# Minibinder design against a Lachnospiraceae rhodanese domain-containing protein

Target sequence: MIKMNIEYISVKSLEEYINNVNAIIIDLRDYSEYKKGHVPNAVNIELENLSRYRRKLDKYKDIVLYCDRGSISLLASRELSKLGYHVINVAGGFHYYKGKISTTTNLLVD

Starting binder: ELLRLVFELMAELFRLVAEADISDEKVYRIAEYIVEQADRFLEENPDASDEEARRAAERIGRYVDRVIAE

A model of the two together, with the target as the first chain:
């Protein structure tokens, strides 16, 4: 078995990270789904683009990942964990999220 | 209650898949299967007992073990 630095949380526990300045929340869904509503402060980065943003992710203690139902986020979690990040995978994804919703587009900044 | 348990069981299965020495393609395929089975279980069994949910997870786990071993 390969040891991974991945934590698994419920959609309910995701709310604890919304205002955590040391965590980044990444919405892995398509932009069209992101703009319809997303977890507050989440940044939209699709799986295939994660490597482009690697250096901007280095400053965060926790990389919180969600997708629609949890499958894509598991793949992304595995990829980032292999690169040394502490990853938090949201089981169940946005489909089961019942918390506060935002439509504000958030950009990953330096 | 049931939703929380199902997600805890799903997380356990995801942990097994993520730590397996298998290709990204297999990881994605198995993760999709787990998600589909969890969704179907919840849809078809909204009043399931804890024992029923655990039994379903055991069936899914046996499939996961087989695919990992291929």
């Amino acid at each position: 078995m390969i040891k991974m630095n991945i934590e698994y949380i419920s959609v309910k526990s995701l709310e604890e990270y919304i205002n955590n300045v040391n965590a980044i929340i990444i919405d892995l869904r398509d932009y069209s789904e992101y703009k319809k509503g997303h977890v507050p402060n989440a940044v939209n980065i699709e799986l295939e683009n994660l490597s482009r943003y690697r250096r901007k992710l280095d400053k965060y203690k926790d990389i919180v990942l969600y997708c629609d139902r949890g499958s894509i986020s598991l793949l992304a979690s595995r990829e980032l964990s292999k690169l040394g990040y502490h990853v938090i995978n949201v089981a169940g994804g946005f489909h089961y999220y019942k918390g506060k919703i935002s439509t504000t587009t958030n950009l990953l900044v330096d | 209650e049931l939703l929380r348990l199902v997600f805890e069981l799903m997380a356990e299965l995801f942990r097994l898949v993520a730590e397996a020495d298998i290709s990204d393609e297999k990881v994605y395929r198995i993760a999709e299967y787990i998600v589909e089975q969890a969704d179907r279980f919840l849809e078809e069994n909204p009043d399931a007992s804890d024992e029923e949910a655990r039994r379903a997870a055991e069936r899914i786990g046996r499939y996961v073990d087989r695919v990992i071993a291929e």

All structures and binding effects here were computed rather than measured, and experiments might show something different.

## The binder's loop and the helices flanking it

D21Y changed a loop aspartate of the binder that rested against the target's I2. The variant lost predicted affinity. It could not be placed reliably on the target, so the cause was unclear, though a bulky ring may have fitted the loop less well than a short, polar side chain.

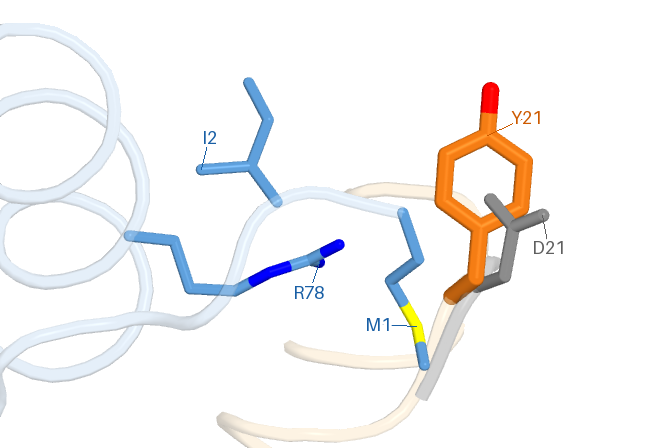
D21Y near the target's M1, I2 and R78, with the old side chain gray, the new one orange and target residues blue. Only one of the repeated predictions is pictured each time, with dashes for its possible hydrogen bonds; the description keeps to bonds found in a majority of the models.

Next came F7I, in the first helix, where the phenylalanine lay against the target's G92 and Y96. Predicted binding held about level. Isoleucine still reached the target's Y96 and traded G92 for S10 and A91, suggesting that this patch could accept a branched hydrophobe in place of a ring. The parent sequence was kept.

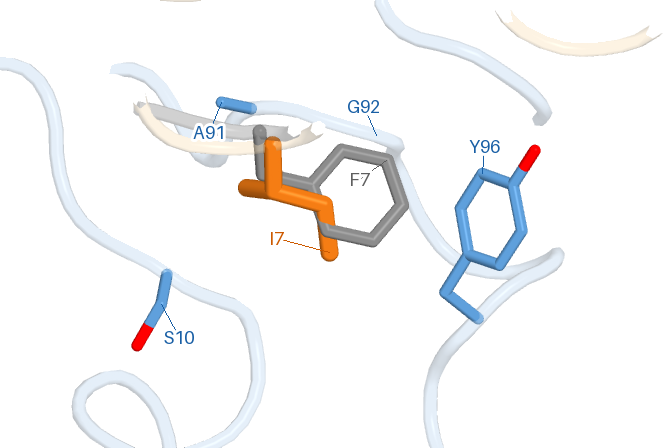
F7I with the target's S10, A91, G92 and Y96.

E19D/V27A shortened two side chains. The binder's E19 had touched the target's M1 and made a backbone hydrogen bond with I2, while V27, in the second helix, sat against the target's L74, L75 and R78. According to the model, the pair decreased binding, and no dependable pose emerged. Alanine may have left the leucine patch underfilled, but the two changes could not be separated.

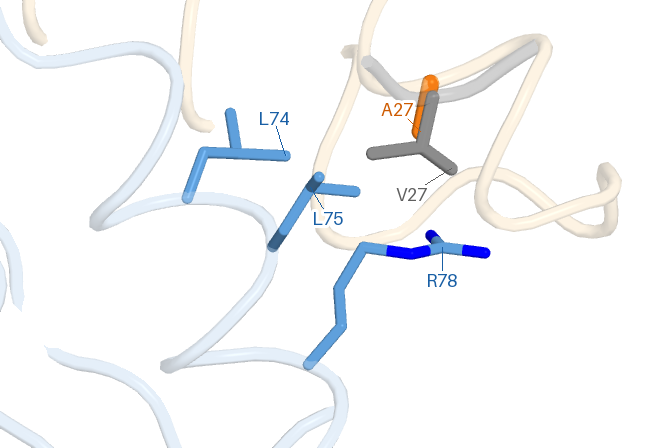
V27A with the target's L74, L75 and R78.

F7M/E19L put a flexible methionine in place of the ring beside the target's G92 and Y96, and a leucine in place of the glutamate beside its M1 and I2. Predicted binding was diminished. The binder's position became uncertain, leaving no contacts to show which change was responsible.

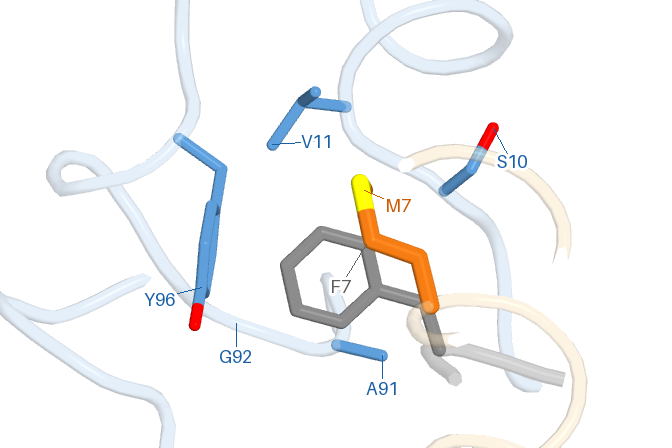
F7M with the target's S10, V11, A91, G92 and Y96.

F7H/E19L altered the same two contacts, this time offering a polar ring to the target's G92 and Y96. In the calculations it appeared to compromise binding, again without a trustworthy pose. Histidine may have been too polar for the patch, although the shared E19L could have explained both this result and the previous one.

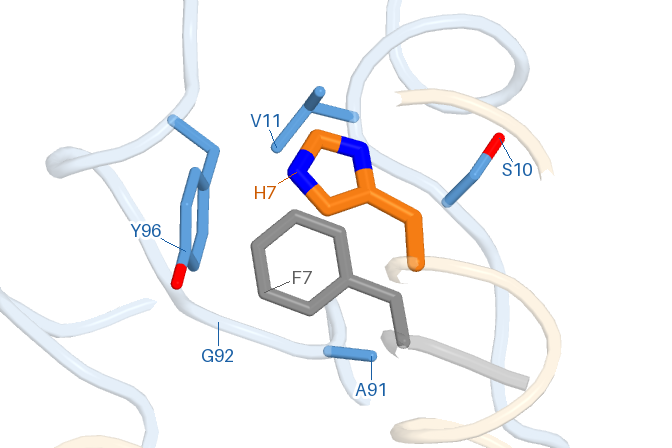
F7H with the target's S10, V11, A91, G92 and Y96.

A18E/A20F enlarged two alanines where the first helix ran into the loop, both of which hydrogen-bonded through their backbones to the target's R78. The pair was predicted to disfavor complex formation strongly. No clear binding mode remained. Since those bonds needed a close approach of the main chain, crowding by either larger side chain was a plausible cause.

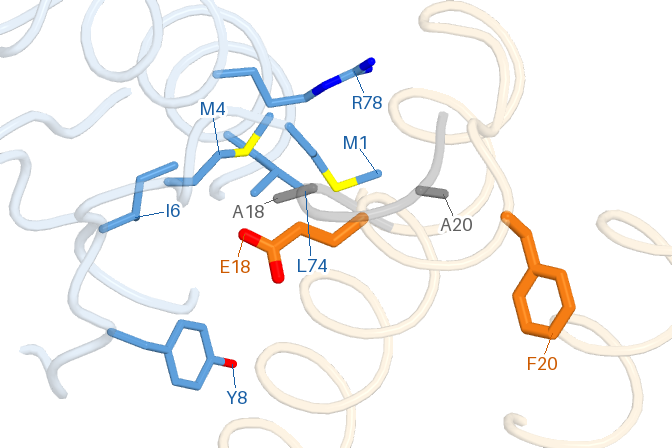
A18E/A20F with the target's M1, M4, I6, Y8, L74 and R78.

R15V/I22Y replaced a first-helix arginine that lay along the target's Y8 and a loop isoleucine whose backbone bonded to the target's R78. This variant lost modelled affinity and had no well-defined placement. Valine is short and a poorer helix former, and tyrosine may have distorted the loop, but neither was tested alone.

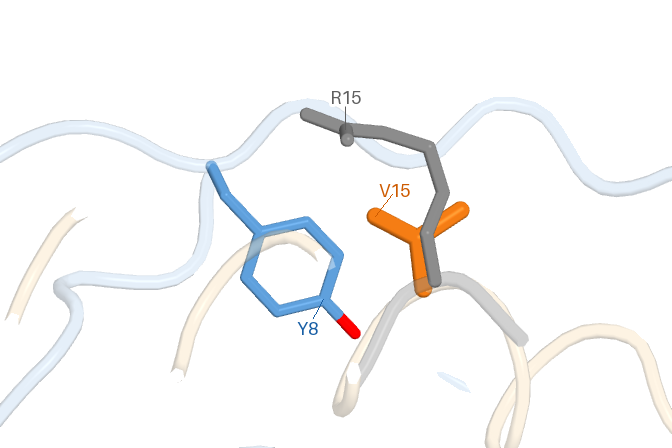
R15V with the target's Y8.

Another pair, A20V/E32Q, involved the loop alanine bonded to the target's R78 and a second-helix glutamate that touched and hydrogen-bonded to the target's S71. Predicted binding worsened, and the pose was unresolved. Glutamine can still form hydrogen bonds, which cast some suspicion on the added bulk in the loop, without settling the matter.

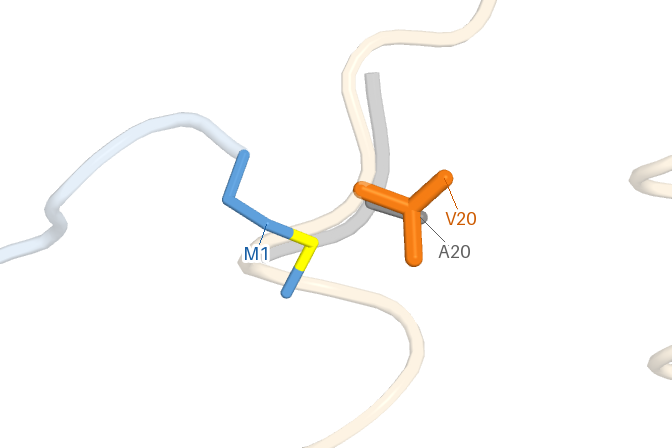
A20V with the target's M1.

## The second helix and the surface around the target's L75

V27L/R55A lengthened the valine facing the target's L74, L75 and R78 and trimmed a third-helix arginine that had no lasting target contact. According to the model, it increased binding. L27 kept the valine's partners, and A55 stayed out of the interface. The binder's S23 gained a backbone hydrogen bond to the target's R78 as A18 lost one, and its Y28 reached the target's S71 as V17 left L74. Leucine probably filled the hydrophobic patch better and suited the helix, though R55A may have contributed indirectly. This variant became the parent sequence.

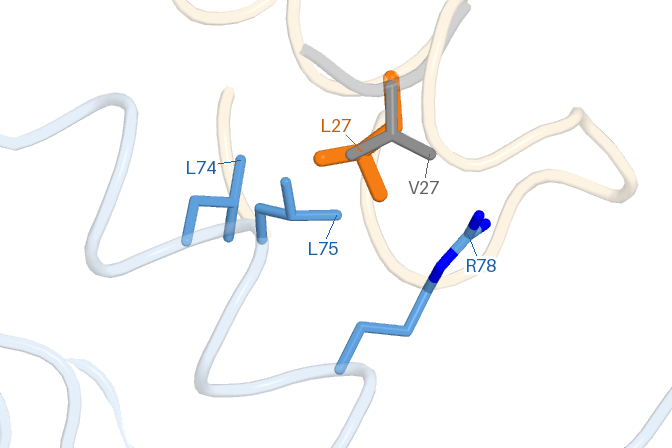
V27L with the target's L74, L75 and R78.

L3E/Y28L changed a first-helix leucine lying against the target's Y96 and a tyrosine spanning its S71, I72 and L75. Computed binding was enhanced. E3 only grazed the target's Y96 and K98, and L28 kept S71 and I72 but not L75. The binder's V17 returned to the target's L74, while E32 and V35 lost contact with S71. A smaller residue at 28 may have let the helices settle, and glutamate may have benefited from the nearby lysine, but the contacts did not clearly explain the gain. Both changes joined the parent sequence.

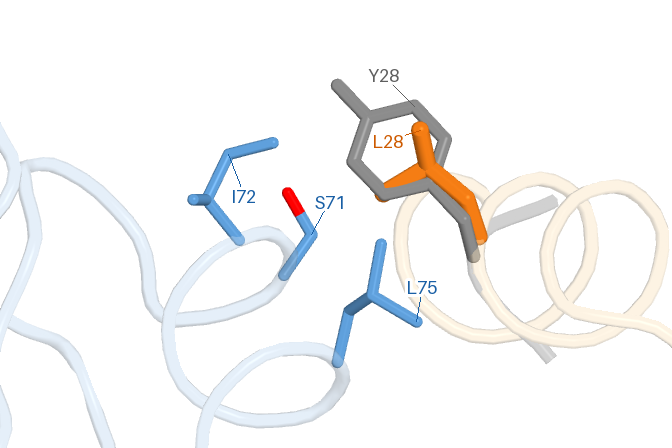
Y28L with the target's S71, I72 and L75.

D24P removed an aspartate at the start of the second helix that touched the target's L75 and formed a salt bridge with R78, but also sat near the like-charged E79. In the model it appeared roughly neutral. Proline, often tolerated in a helix's first turn, kept the contact with the target's L75. Losing the salt bridge may have been offset by relief of the repulsion. The parent sequence stayed as it was.

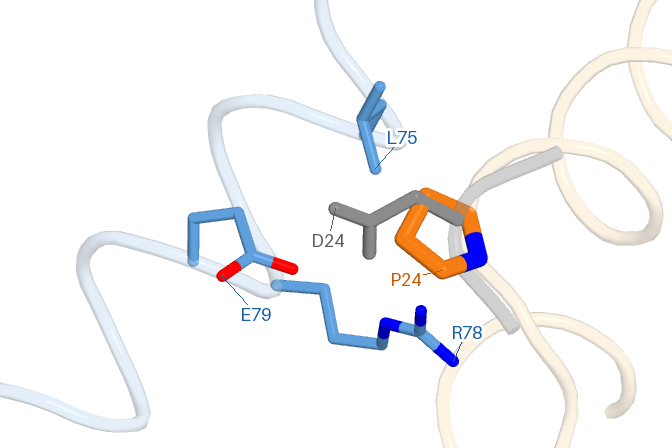
D24P with the target's L75, R78 and E79.

D24Y/D39G replaced that same aspartate and another farther along the helix, which hydrogen-bonded to the target's Y96. The pair was predicted to disfavor complex formation heavily. Y24 touched the target's L75 without the salt bridge, G39 only brushed Y96, and the binder's L28 slid from the target's S71 and I72 to L75. Because D24P had shown the salt bridge to be dispensable, likelier causes were tyrosine's bulk, the lost hydrogen bond, or glycine loosening the helix.

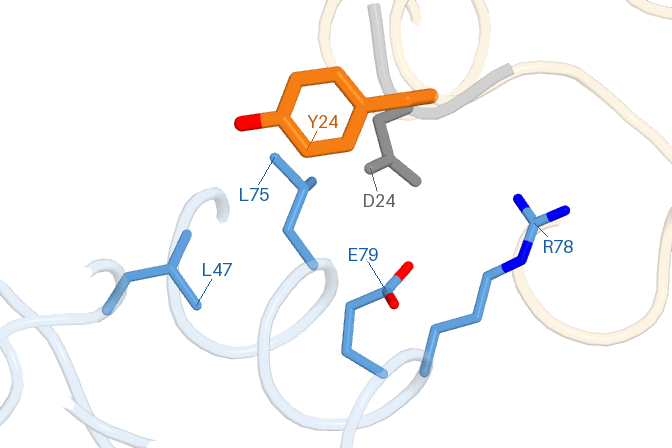
D24Y with the target's L47, L75, R78 and E79.

E19I/D39W changed a glutamate that by now only skimmed the target's I2 and M4, along with the aspartate bonded to its Y96. The variant lost a great deal of predicted affinity and could not be positioned with confidence. Both large losses involving position 39 were consistent with a need for a small hydrogen-bond acceptor there. However, every variant altered at position 19 had also fared worse, and neither position was changed alone.

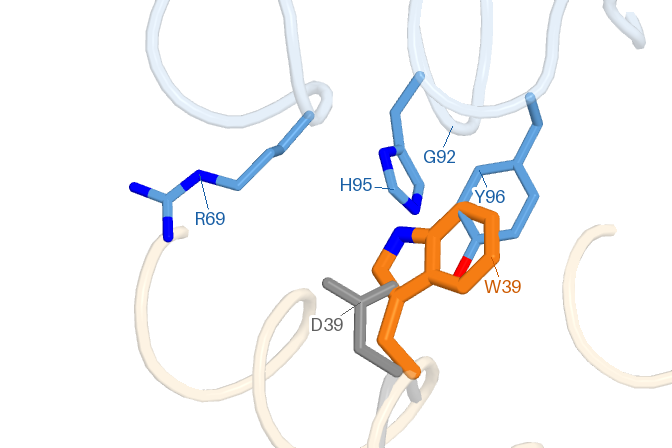
D39W, with the variant laid onto the parent's pose, beside the target's R69, G92, H95 and Y96.

## The first helix and the surface around the target's Y8 and Y96

In M10F/F14N, the methionine had made glancing contact with the target's G92, and the phenylalanine had nestled against its Y8, G70 and L74. Predicted binding worsened sharply. F10 found no consistent partner, while N14 kept the target's Y8 and L74 but lost G70. A small amide was probably a poor substitute for a large ring on this mostly nonpolar surface, though M10F may have added to the loss.

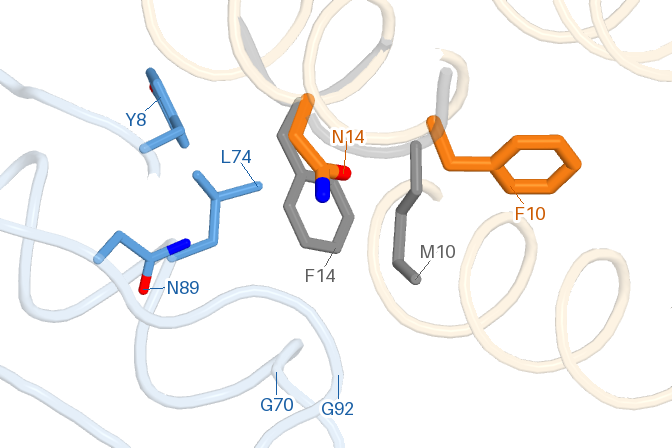
M10F/F14N with the target's Y8, G70, L74, N89 and G92.

E3D/F7W shortened the glutamate skirting the target's Y96 and K98 and enlarged the ring against its G92 and Y96. According to the model, it decreased binding. D3 no longer reached the target's K98, while W7 kept the old partners and added A91. The contacts gave no clear explanation; the indole may have been too large, or the shorter acid less well placed.

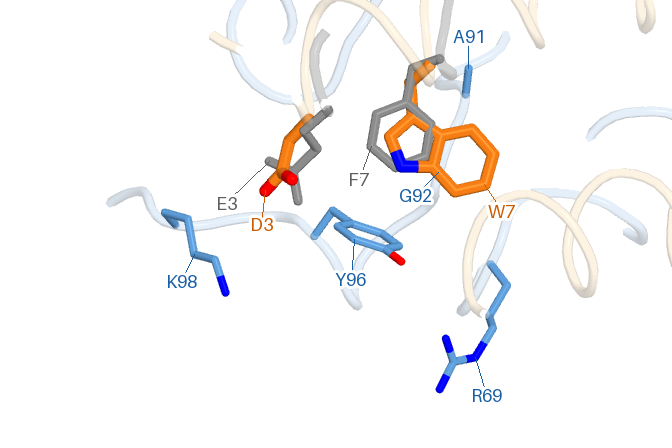
E3D/F7W with the target's R69, A91, G92, Y96 and K98.

F14P/L42I removed the ring set against the target's Y8, G70 and L74 and altered a second-helix leucine in light contact with its Y96. Modelled binding was greatly diminished. The pose shifted: P14 retained only the target's Y8, and although I42 pressed on Y96, the binder's F7 and R15 lost their previous contacts. Proline in mid-helix likely disturbed the backbone as well as vacating the ring's site. As with F14N, the result pointed to a need for a large hydrophobe at 14, though both changes came with a partner.

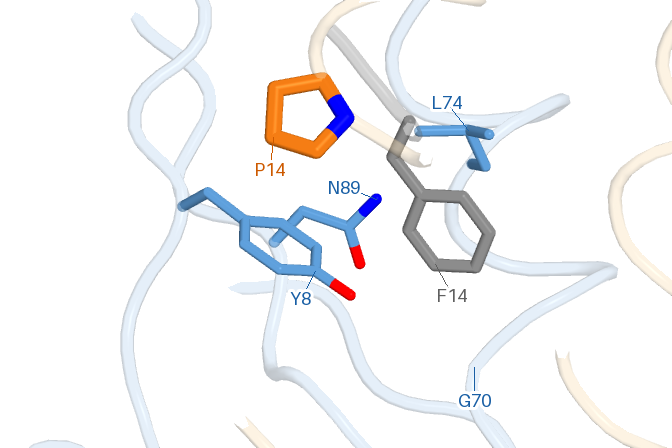
F14P with the target's Y8, G70, L74 and N89.

L16G stripped the side chain from a first-helix position with no persistent target contact. In the calculations it appeared about neutral. Glycine likewise stayed clear of the target, while the binder's E3 gained a salt bridge to the target's K12 and F7 reached its V11. The position probably mattered little to recognition, and the change was not carried forward.

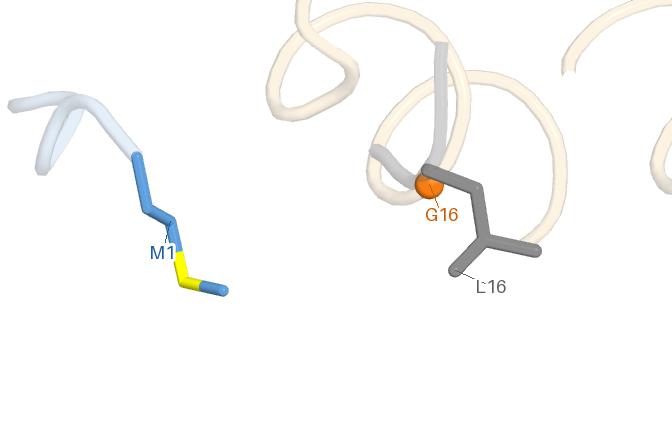
L16G with the target's M1.

M10R replaced the methionine that grazed the target's G92. It was predicted to favor complex formation. Arginine made light contact with the target's R69, A91, G92 and Y96. The binder's F7 moved from the target's G92 to S10, and V35 and D39 gained packing against the target's S71 and Y96, respectively. With no salt bridge from R10 to the target, the benefit may have come from its long side chain helping to seat its neighbors. M10R entered the parent sequence.

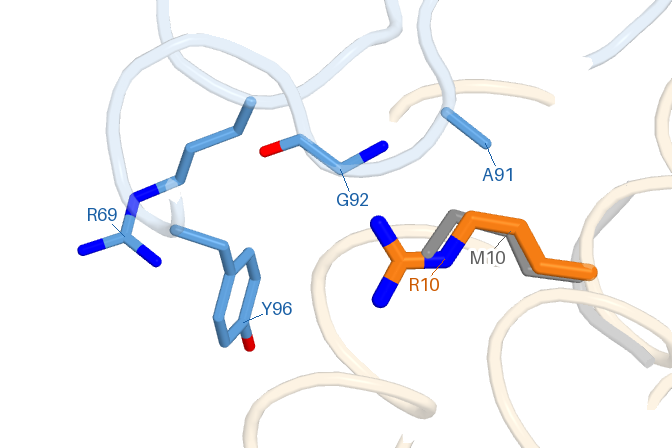
M10R with the target's R69, A91, G92 and Y96.

A18H enlarged an alanine lightly surrounded by the target's M4, I6, Y8, L74 and R78. The variant lost much of its predicted affinity. Histidine pressed against the target's I6, Y8, L74 and R78 and hydrogen-bonded to Y8 and the backbone of L74. However, the binder's F7, F14 and V17 lost contact with the target's S10, G70 and L74, respectively. The ring probably wedged the helix out of place, in keeping with the earlier A18E/A20F result.

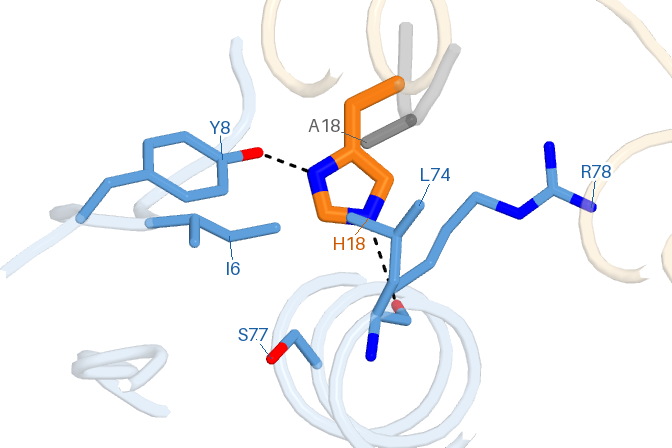
A18H with the target's I6, Y8, L74, S77 and R78.

## What this target wants from a binder

The best design carried L3E/M10R/V27L/Y28L/R55A. It was predicted to bind far better than the starting binder, with a confidently modelled interface.

Final binder: ELERLVFELRAELFRLVAEADISDEKLLRIAEYIVEQADRFLEENPDASDEEARAAAERIGRYVDRVIAE

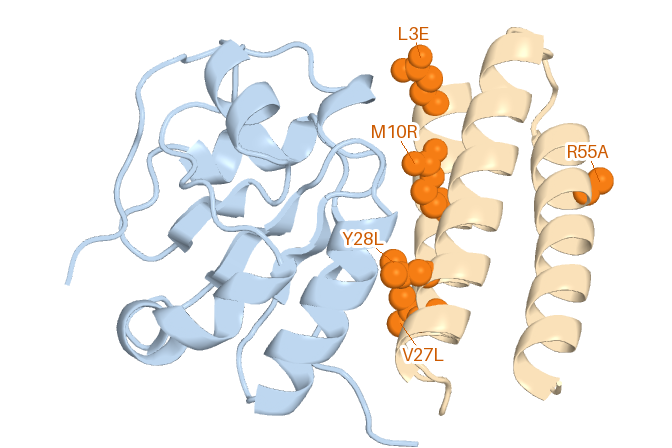
The whole final complex, with the target pale blue, the binder pale orange and side chains that differ from the start as orange spheres.

The predictions favored a hydrophobic center covering the target's Y8 and its stretch from G70 to L75. The binder supplied this with a large ring at 14, leucines at 27 and 28, and smaller residues at A11, V17, A31 and V35. Phenylalanine and isoleucine did about equally well at binder position 7, and arginine was preferred to methionine at 10.

Polar contacts bordered that center. The binder's I22 backbone bonded to the target's R78, and its D39 paired with the target's R69 and Y96, making a small acid the best-supported choice at 39. Binder position 24 accepted aspartate or proline, so its salt bridge appeared optional.

The predictions argued most directly against bulk at binder position 18, even when it added hydrogen bonds, and against tyrosine at 21. Paired changes also cautioned against replacing the binder's F14, E19 or D39, enlarging A20, or shrinking position 27. Close fit that preserved the seating of both helices appeared to matter more than extra contacts.